User: The target is a virulence factor domain-containing protein from Actinomycetota, possibly a single domain of it: MARRGSGNELIIITWRDIPAQVNGGSGESKHAQILPHRFHQAIDRAAMKAGKKTSGEYVAEWRRRTIPLPADFDGDFAGAARAEAERIENEFPTARLKLWVESCGWDPDRPEQERI

The starting design is a 69-residue minibinder: QLFRYPRFFRKLIEVVLEAAKEFIAQGGTDPEEFGRYLEENIPGAFMLLEDQFESEEKILEFLQYALNQ

The two are predicted to dock like this:
């Protein structure tokens, strides 16, 4: 049976390229680690700048990115998701989030033909 | 399951509720058919529901709730 989020990886939920949440595990082990409010605010501003006015247009821009579990994974999905969220927080100071917002939610280095 | 919806996913719920009204207006009543309607008509919505809920059964419970509103 094909299923998304099989539990063997972490899932980063993004609006275009701006991260919002890290999910890990499945079923009873499932954990959703929400990023700090500045990420939510950045996504709202990027959606506004991109002209995504309706809820349908907004929802269509959500993406999912998979990353492997850490090499020393010990079965603690909540811990793994939390650690990844901390790495993301450290990678995105407010100034960097502003650059992503000015790029309508895309990584400014992402080639335009890959902005899908 | 509503307690697991951070603020930024509120728009997903709005999309599902609005789609439910449209589905009902077309004569729809069945939550499994509604799920297929979402998949076909609203890009990304069902995939995000899969990310937010534990199982298909929980998704269908939410879809039934939406149809009853």
């Amino acid at each position: 049976m094909a299923r998304r989020g099989s539990g063997n990886e972490l899932i980063i939920i993004t609006w275009r390229d701006i991260p919002a949440q890290v999910n890990g595990g499945s079923g009873e082990s499932k954990h959703a680690q929400i990023l700090p409010h500045r990420f939510h605010q950045a996504i709202d501003r990027a959606a506004m700048k991109a002209g995504k006015k309706t809820s349908g247009e907004y929802v269509a821009e959500w993406r999912r990115r998979t990353i492997p579990l850490p090499a020393d994974f010990d079965g603690d999905f909540a811990g793994a998701a939390r650690a990844e969220a901390e790495r993301i927080e450290n990678e995105f100071p407010t100034a960097r989030l502003k650059l992503w917002v000015e790029s309508c939610g895309w990584d400014p280095d992402r080639p335009e033909q890959e902005r899908i | 399951q509503l307690f697991r919806y951070p603020r930024f996913f509120r728009k997903l719920i709005e999309v599902v509720l609005e789609a439910a009204k449209e589905f009902i207006a077309q004569g729809g009543t069945d939550p499994e058919e509604f799920g297929r309607y979402l998949e076909e008509n609203i890009p990304g919505a069902f995939m995000l529901l899969e990310d937010q809920f534990e199982s298909e059964e929980k998704i269908l419970e939410f879809l039934q709730y939406a149809l009853n509103q």

Where do they meet?

Advisor: Every structure here is modeled, and every verdict on binding is a prediction from that model rather than a measurement. On binder helix 1, Phe8 rests against target Ala20, His40 and Trp62, Lys11 against target Tyr58, and Val15 against target Ser55 and Val59. Binder Glu14 hydrogen-bonds to that serine.

On helix 3, Met47 meets target Arg4 and Arg64, Leu48 meets target Trp62, and Asp51 touches target Ile13 and forms a salt bridge with Arg64. Binder Glu50, Asp51 and Phe53 make backbone hydrogen bonds with target Lys30.

User: What does swapping Arg7His in the binder do?

Advisor: Arg7His scores above the start and becomes the incumbent, the design that further swaps build on. In the loop before helix 1, arginine has no stable partner, while histidine grazes target His40 and Asp44. The compact ring may fit this spot better, though the contact is light.

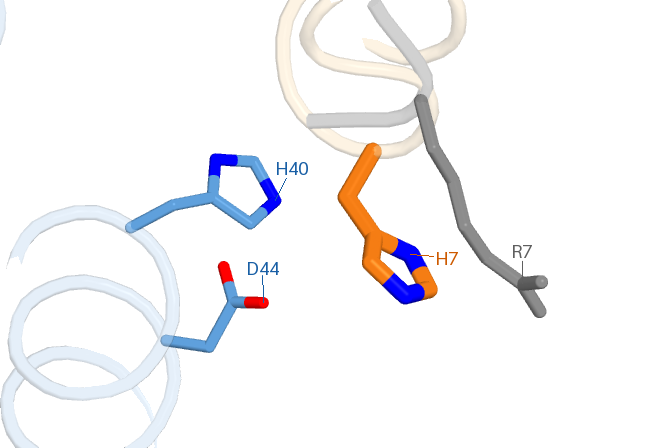
Arg7His near target His40 and Asp44, with the old side chain gray, the new one orange and target residues blue. In every panel, a dashed line is a polar contact in that particular model; a bond that most other predictions lack is treated as absent in the text.

User: And Tyr5Val, in the same loop?

Advisor: The calculation disfavors Tyr5Val. Neither side chain steadily touches the target, and binder Glu50 gains a contact with target Arg4, so the contacts don't explain the drop.

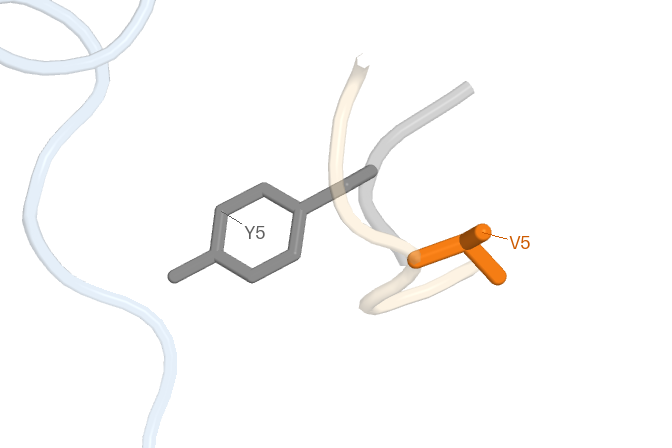
Tyr5Val, with no target residue close enough to draw.

User: What about Arg4Gln?

Advisor: Arg4Gln scores below the incumbent. Neither residue engages the target from this loop position. Elsewhere, binder Pro43 loses contact with target Ala60, so the effect may be indirect.

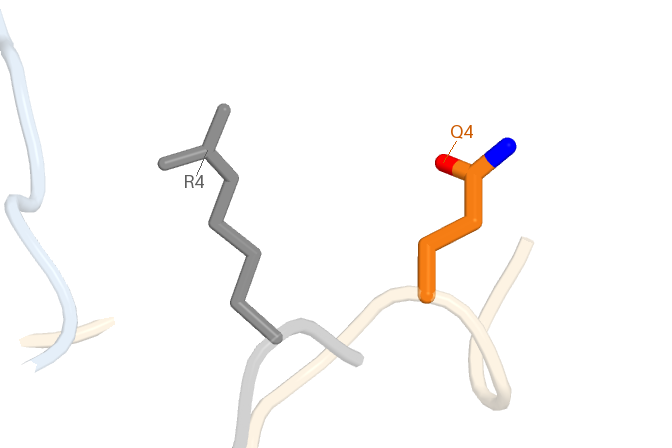
Arg4Gln, with no target residue in drawing range.

User: How does Leu48Phe fare?

Advisor: Leu48Phe is disfavored. From helix 3, leucine covers target Val59 and Trp62, whereas phenylalanine keeps only Trp62. A rigid ring may suit this hydrophobic patch less well, even though binder Gln52 gains a hydrogen bond to target Gln21.

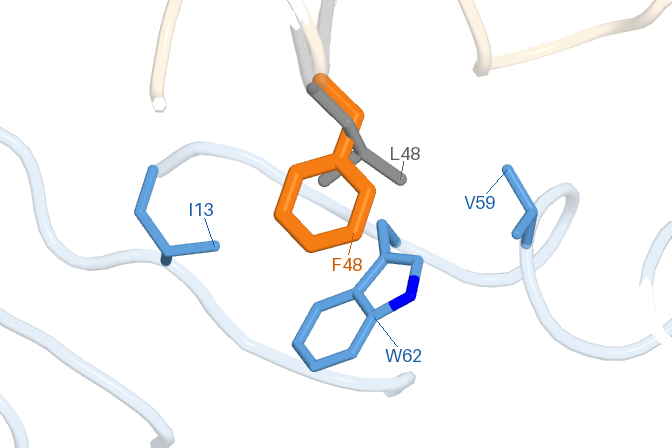
Leu48Phe beside target Ile13, Val59 and Trp62.

User: What happens with Tyr5Thr?

Advisor: This variant scores below the incumbent. Threonine, like tyrosine, finds no lasting target partner, and binder Pro43 leaves target Ala60. No direct cause is apparent.

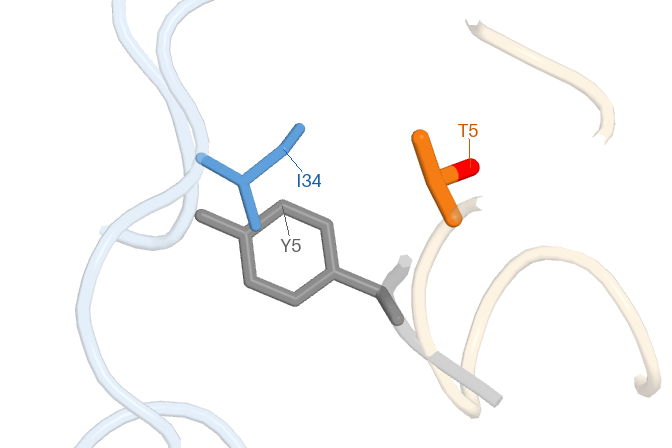
Tyr5Thr near target Ile34.

User: And His7Lys?

Advisor: His7Lys is disfavored by the calculation. Lysine lies against target Asp44 without forming a salt bridge and gives up the light touch on His40. Binder Phe46 and Glu56 also lose target Met1. Since arginine also trails histidine, a long, positive side chain seems a poorer fit here.

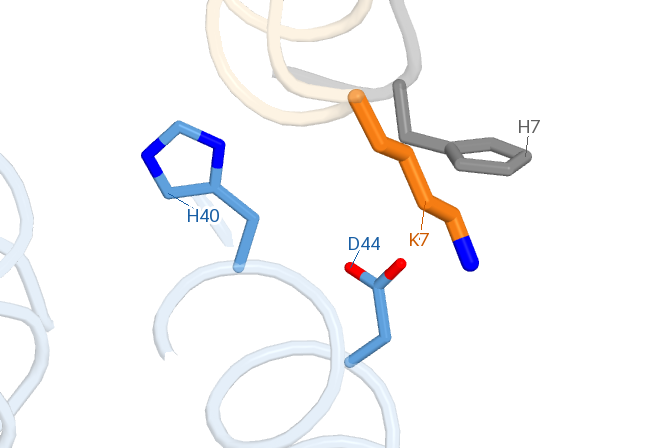
His7Lys with target His40 and Asp44.

User: What does Glu56Tyr do?

Advisor: Glu56Tyr scores below the incumbent. The helix 4 glutamate leans on target Met1, while tyrosine makes no stable contact. That loss may be the cost.

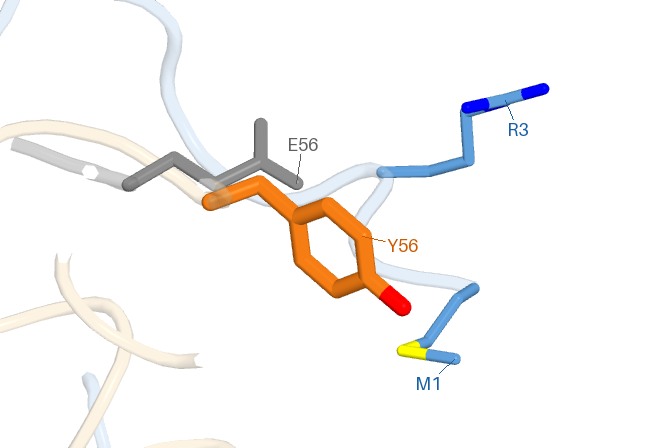
Glu56Tyr near target Met1 and Arg3.

User: How about Tyr5Ile?

Advisor: Tyr5Ile is disfavored. Again neither residue holds the target, and binder Pro43 loses target Ala60. Valine, threonine and isoleucine all branch next to the backbone, so this loop may tolerate such branching poorly, or may rely on the tyrosine ring for its shape.

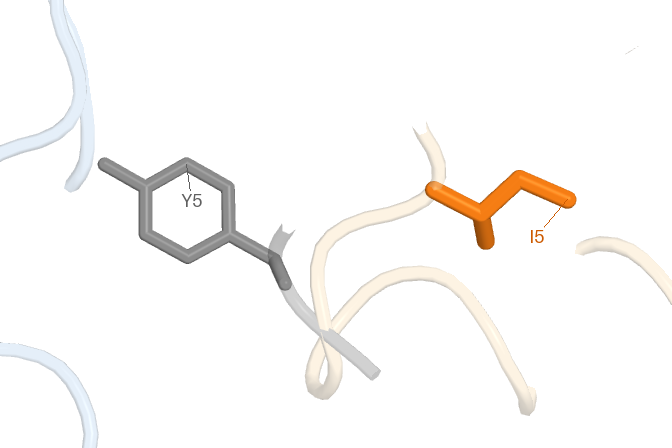
Tyr5Ile, with no target residue near enough to show.

User: And Glu40Lys together with Phe46Leu?

Advisor: The pair scores below the incumbent. Position 40, on helix 2, has no steady target contact with either charge, and position 46, on helix 3, meets target Met1 either way. Binder Ile59 and Leu60 also pick up Met1, but Val15 loses target Val59 and Pro43 loses target Ala60. That may be a poor trade, though neither swap can be blamed alone.

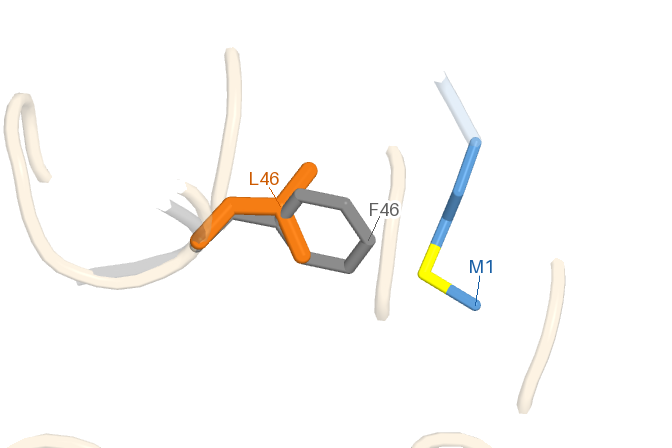
Phe46Leu beside target Met1.

User: What about Asp51Glu?

Advisor: Asp51Glu scores far above the incumbent and is carried forward with His7. In the previous incumbent, aspartate touches target Ile13, makes a backbone hydrogen bond with Asn23 and pairs with Arg64. Glutamate keeps these and adds a salt bridge to target Arg4, another hydrogen bond to Asn23, a backbone hydrogen bond with Lys30 and packing against Arg64. Binder Glu50 also gains a salt bridge to target Arg64. The extra methylene probably lets the same charge reach both arginines.

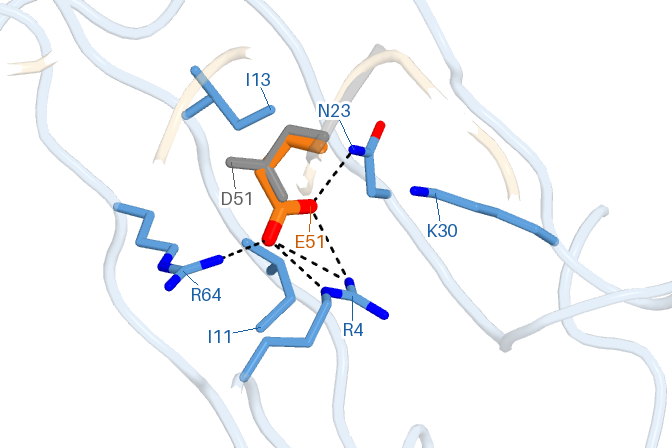
Asp51Glu among target Arg4, Ile13, Asn23, Lys30 and Arg64.

User: How does Val15Tyr fare?

Advisor: The calculation strongly disfavors Val15Tyr. Valine sits against target Ser55 and Val59, while tyrosine exchanges Val59 for Gly56. Binder Ile42 gains target Val59 and Ala60, but Glu14 loses its hydrogen bond to target Ser55, and Glu51 its salt bridge to target Arg4. The ring is probably too bulky where helix 1 meets the target helix.

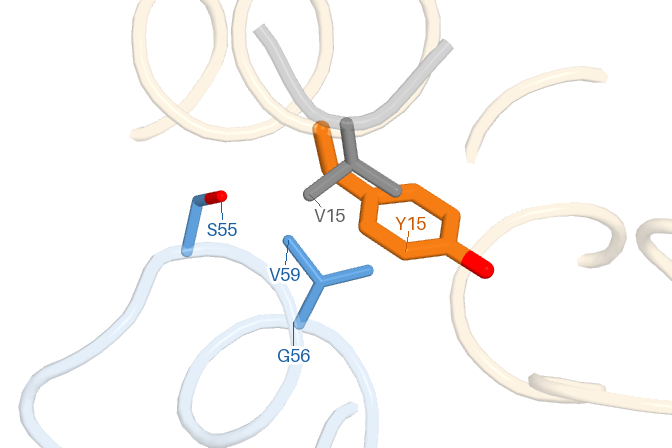
Val15Tyr beside target Ser55, Gly56 and Val59.

User: And Glu54Lys with Ser55Thr, in the binder loop after helix 3?

Advisor: Together they are disfavored. Lysine rests on target Gly27 and Lys30, which glutamate only brushes, and threonine grazes target Gly27 and Glu28, where serine has no stable contact. However, the pose shifts: binder His7 loses a hydrogen bond to target Asp44, and Glu51 its backbone bond with target Asn23. These losses may outweigh the gains, but the two swaps' effects can't be separated.

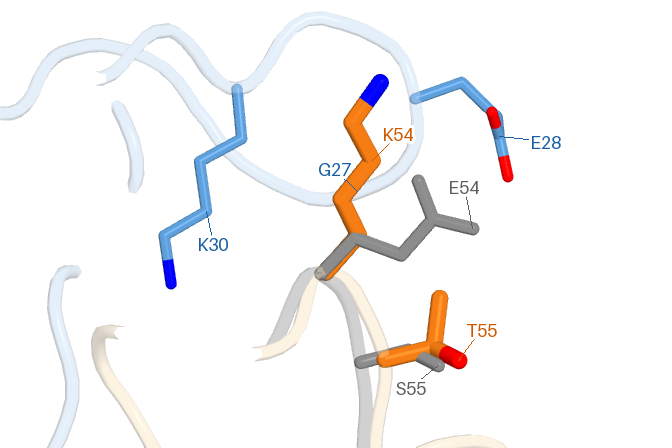
Glu54Lys and Ser55Thr near target Gly27, Glu28 and Lys30.

User: What does Met47Asp do?

Advisor: Met47Asp scores far below the incumbent. Methionine stretches along the target strand over Trp62, Arg63 and Arg64. Aspartate forms a salt bridge with Arg64 but loses the other two. A charge pair apparently cannot replace that broad nonpolar packing.

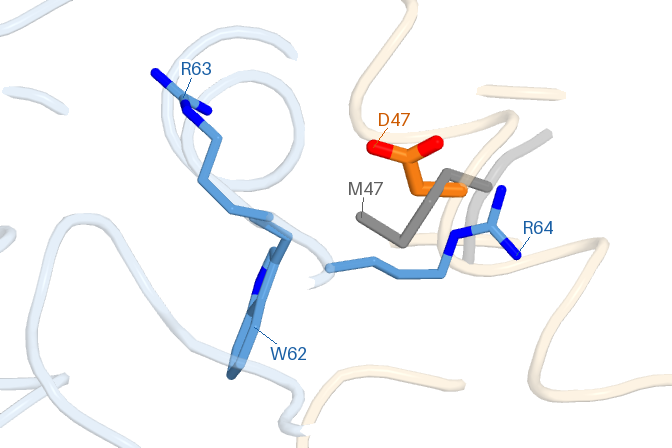
Met47Asp against target Trp62, Arg63 and Arg64.

User: What about His7Tyr?

Advisor: His7Tyr is disfavored. Tyrosine reaches target Ala20, Ile34, His40 and Trp62 and hydrogen-bonds to the backbone of Leu35 and Pro36, but gives up histidine's bond to Asp44. Binder Phe8 also loses target Tyr58, and Glu51 its backbone bond with target Asn23. Accommodating the larger ring may cost more than its contacts return.

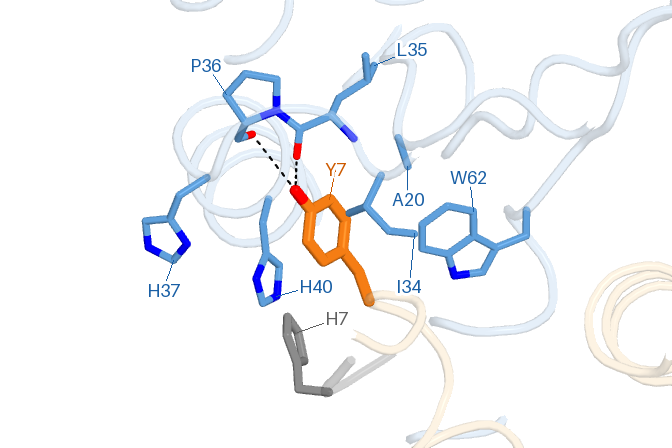
His7Tyr among target Ala20, Ile34, Leu35, Pro36, His40 and Trp62.

User: And Glu51Tyr?

Advisor: This swap is strongly disfavored by the calculation. Tyrosine lies against target Ile11, Ile13, Asn23 and Arg64 and hydrogen-bonds to Arg64. Gone are glutamate's salt bridges and its hydrogen bonds with target Asn23 and Lys30. Taken with aspartate, this suggests that both charge and reach matter.

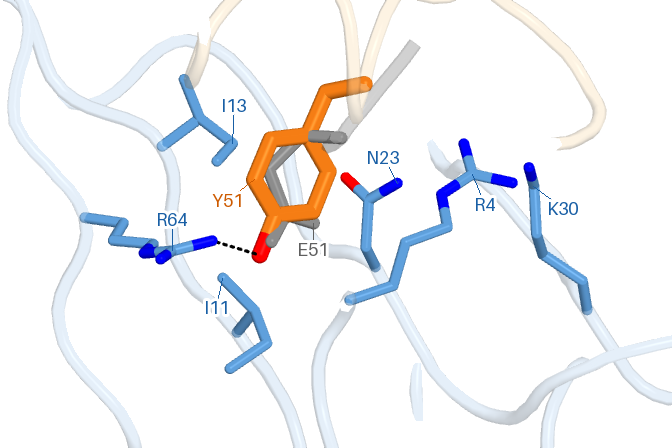
Glu51Tyr among target Arg4, Ile11, Ile13, Asn23, Lys30 and Arg64.

User: How does Met47Gln fare?

Advisor: Met47Gln scores far below the incumbent. Its modeled placement is too uncertain to say what replaces methionine's contacts with target Trp62, Arg63 and Arg64. Glutamine is similar in length but polar, hinting that hydrophobic character matters here.

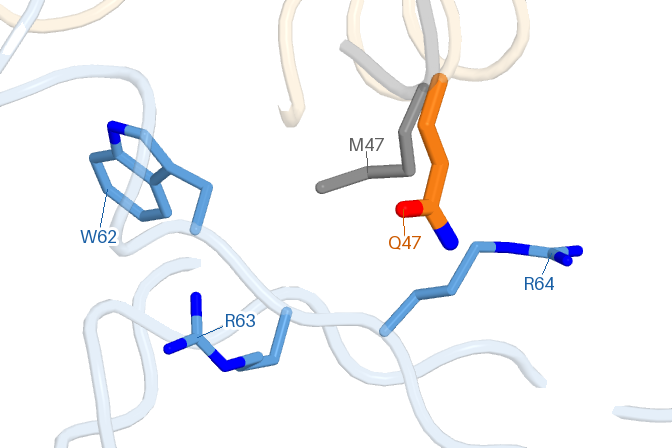
Met47Gln with target Trp62, Arg63 and Arg64.

User: What about Lys11Ala with Gly44Ser?

Advisor: The pair is favored by the calculation and joins the incumbent. On helix 1, alanine keeps lysine's contact with target Tyr58, so that contact needs no long, charged chain. On helix 3, glycine only skims target Val59, whereas serine hydrogen-bonds to its backbone and rests on Ala60. Meanwhile, binder Phe8 loses target Tyr58 and Pro43 loses target Ala60. The new bond may help, but neither swap is tested alone.

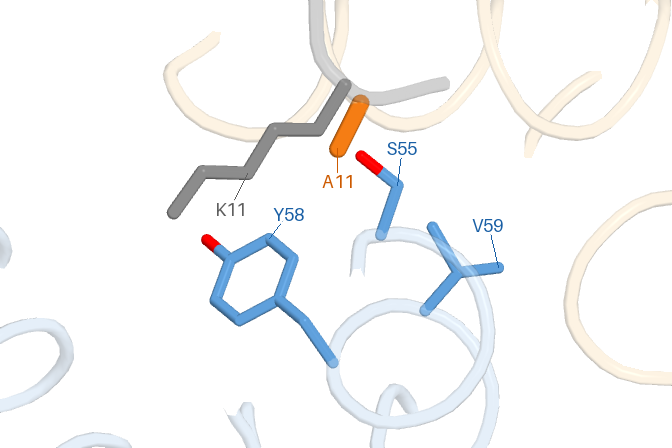
Lys11Ala near target Ser55, Tyr58 and Val59.

User: Which design is best overall?

Advisor: The one carrying Arg7His, Lys11Ala, Gly44Ser and Asp51Glu, which scores far above the start and has a confidently predicted interface: QLFRYPHFFRALIEVVLEAAKEFIAQGGTDPEEFGRYLEENIPSAFMLLEEQFESEEKILEFLQYALNQ

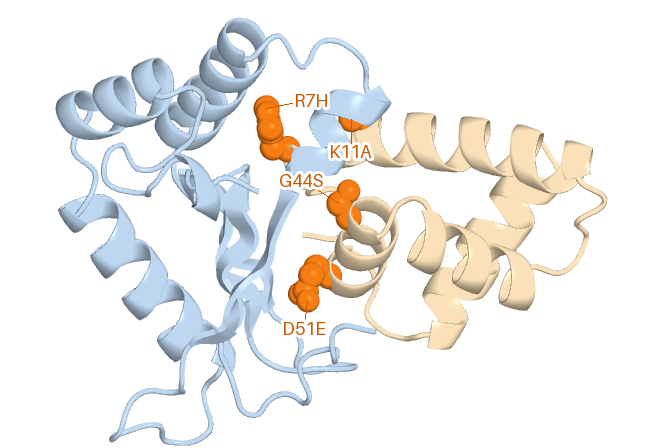
The whole final complex, target pale blue and binder pale orange, with side chains that differ from the start as orange spheres.

User: So what does this target want from a binder?

Advisor: On helix 3, the predictions favor glutamate at 51, a long acidic side chain reaching target Asn23 and Arg64, supported by binder Glu50. They favor flexible, nonpolar methionine at 47 along the target's Trp62 to Arg64 strand, and leucine over phenylalanine at 48.

In and near helix 1, they favor compact valine at 15 against target Ser55 and Val59, and histidine at 7 beside target His40 and Asp44. Alanine at 11 and serine at 44 are favored as a pair. Binder Phe8 on target Trp62 and Glu14 on target Ser55 also belong to the interface, though no swap tests them.

The predictions weigh most heavily against polar replacements at 47 and tyrosine at 15 or 51. They also disfavor beta-branched residues at 5, and added contacts that come at the expense of existing hydrogen bonds and salt bridges.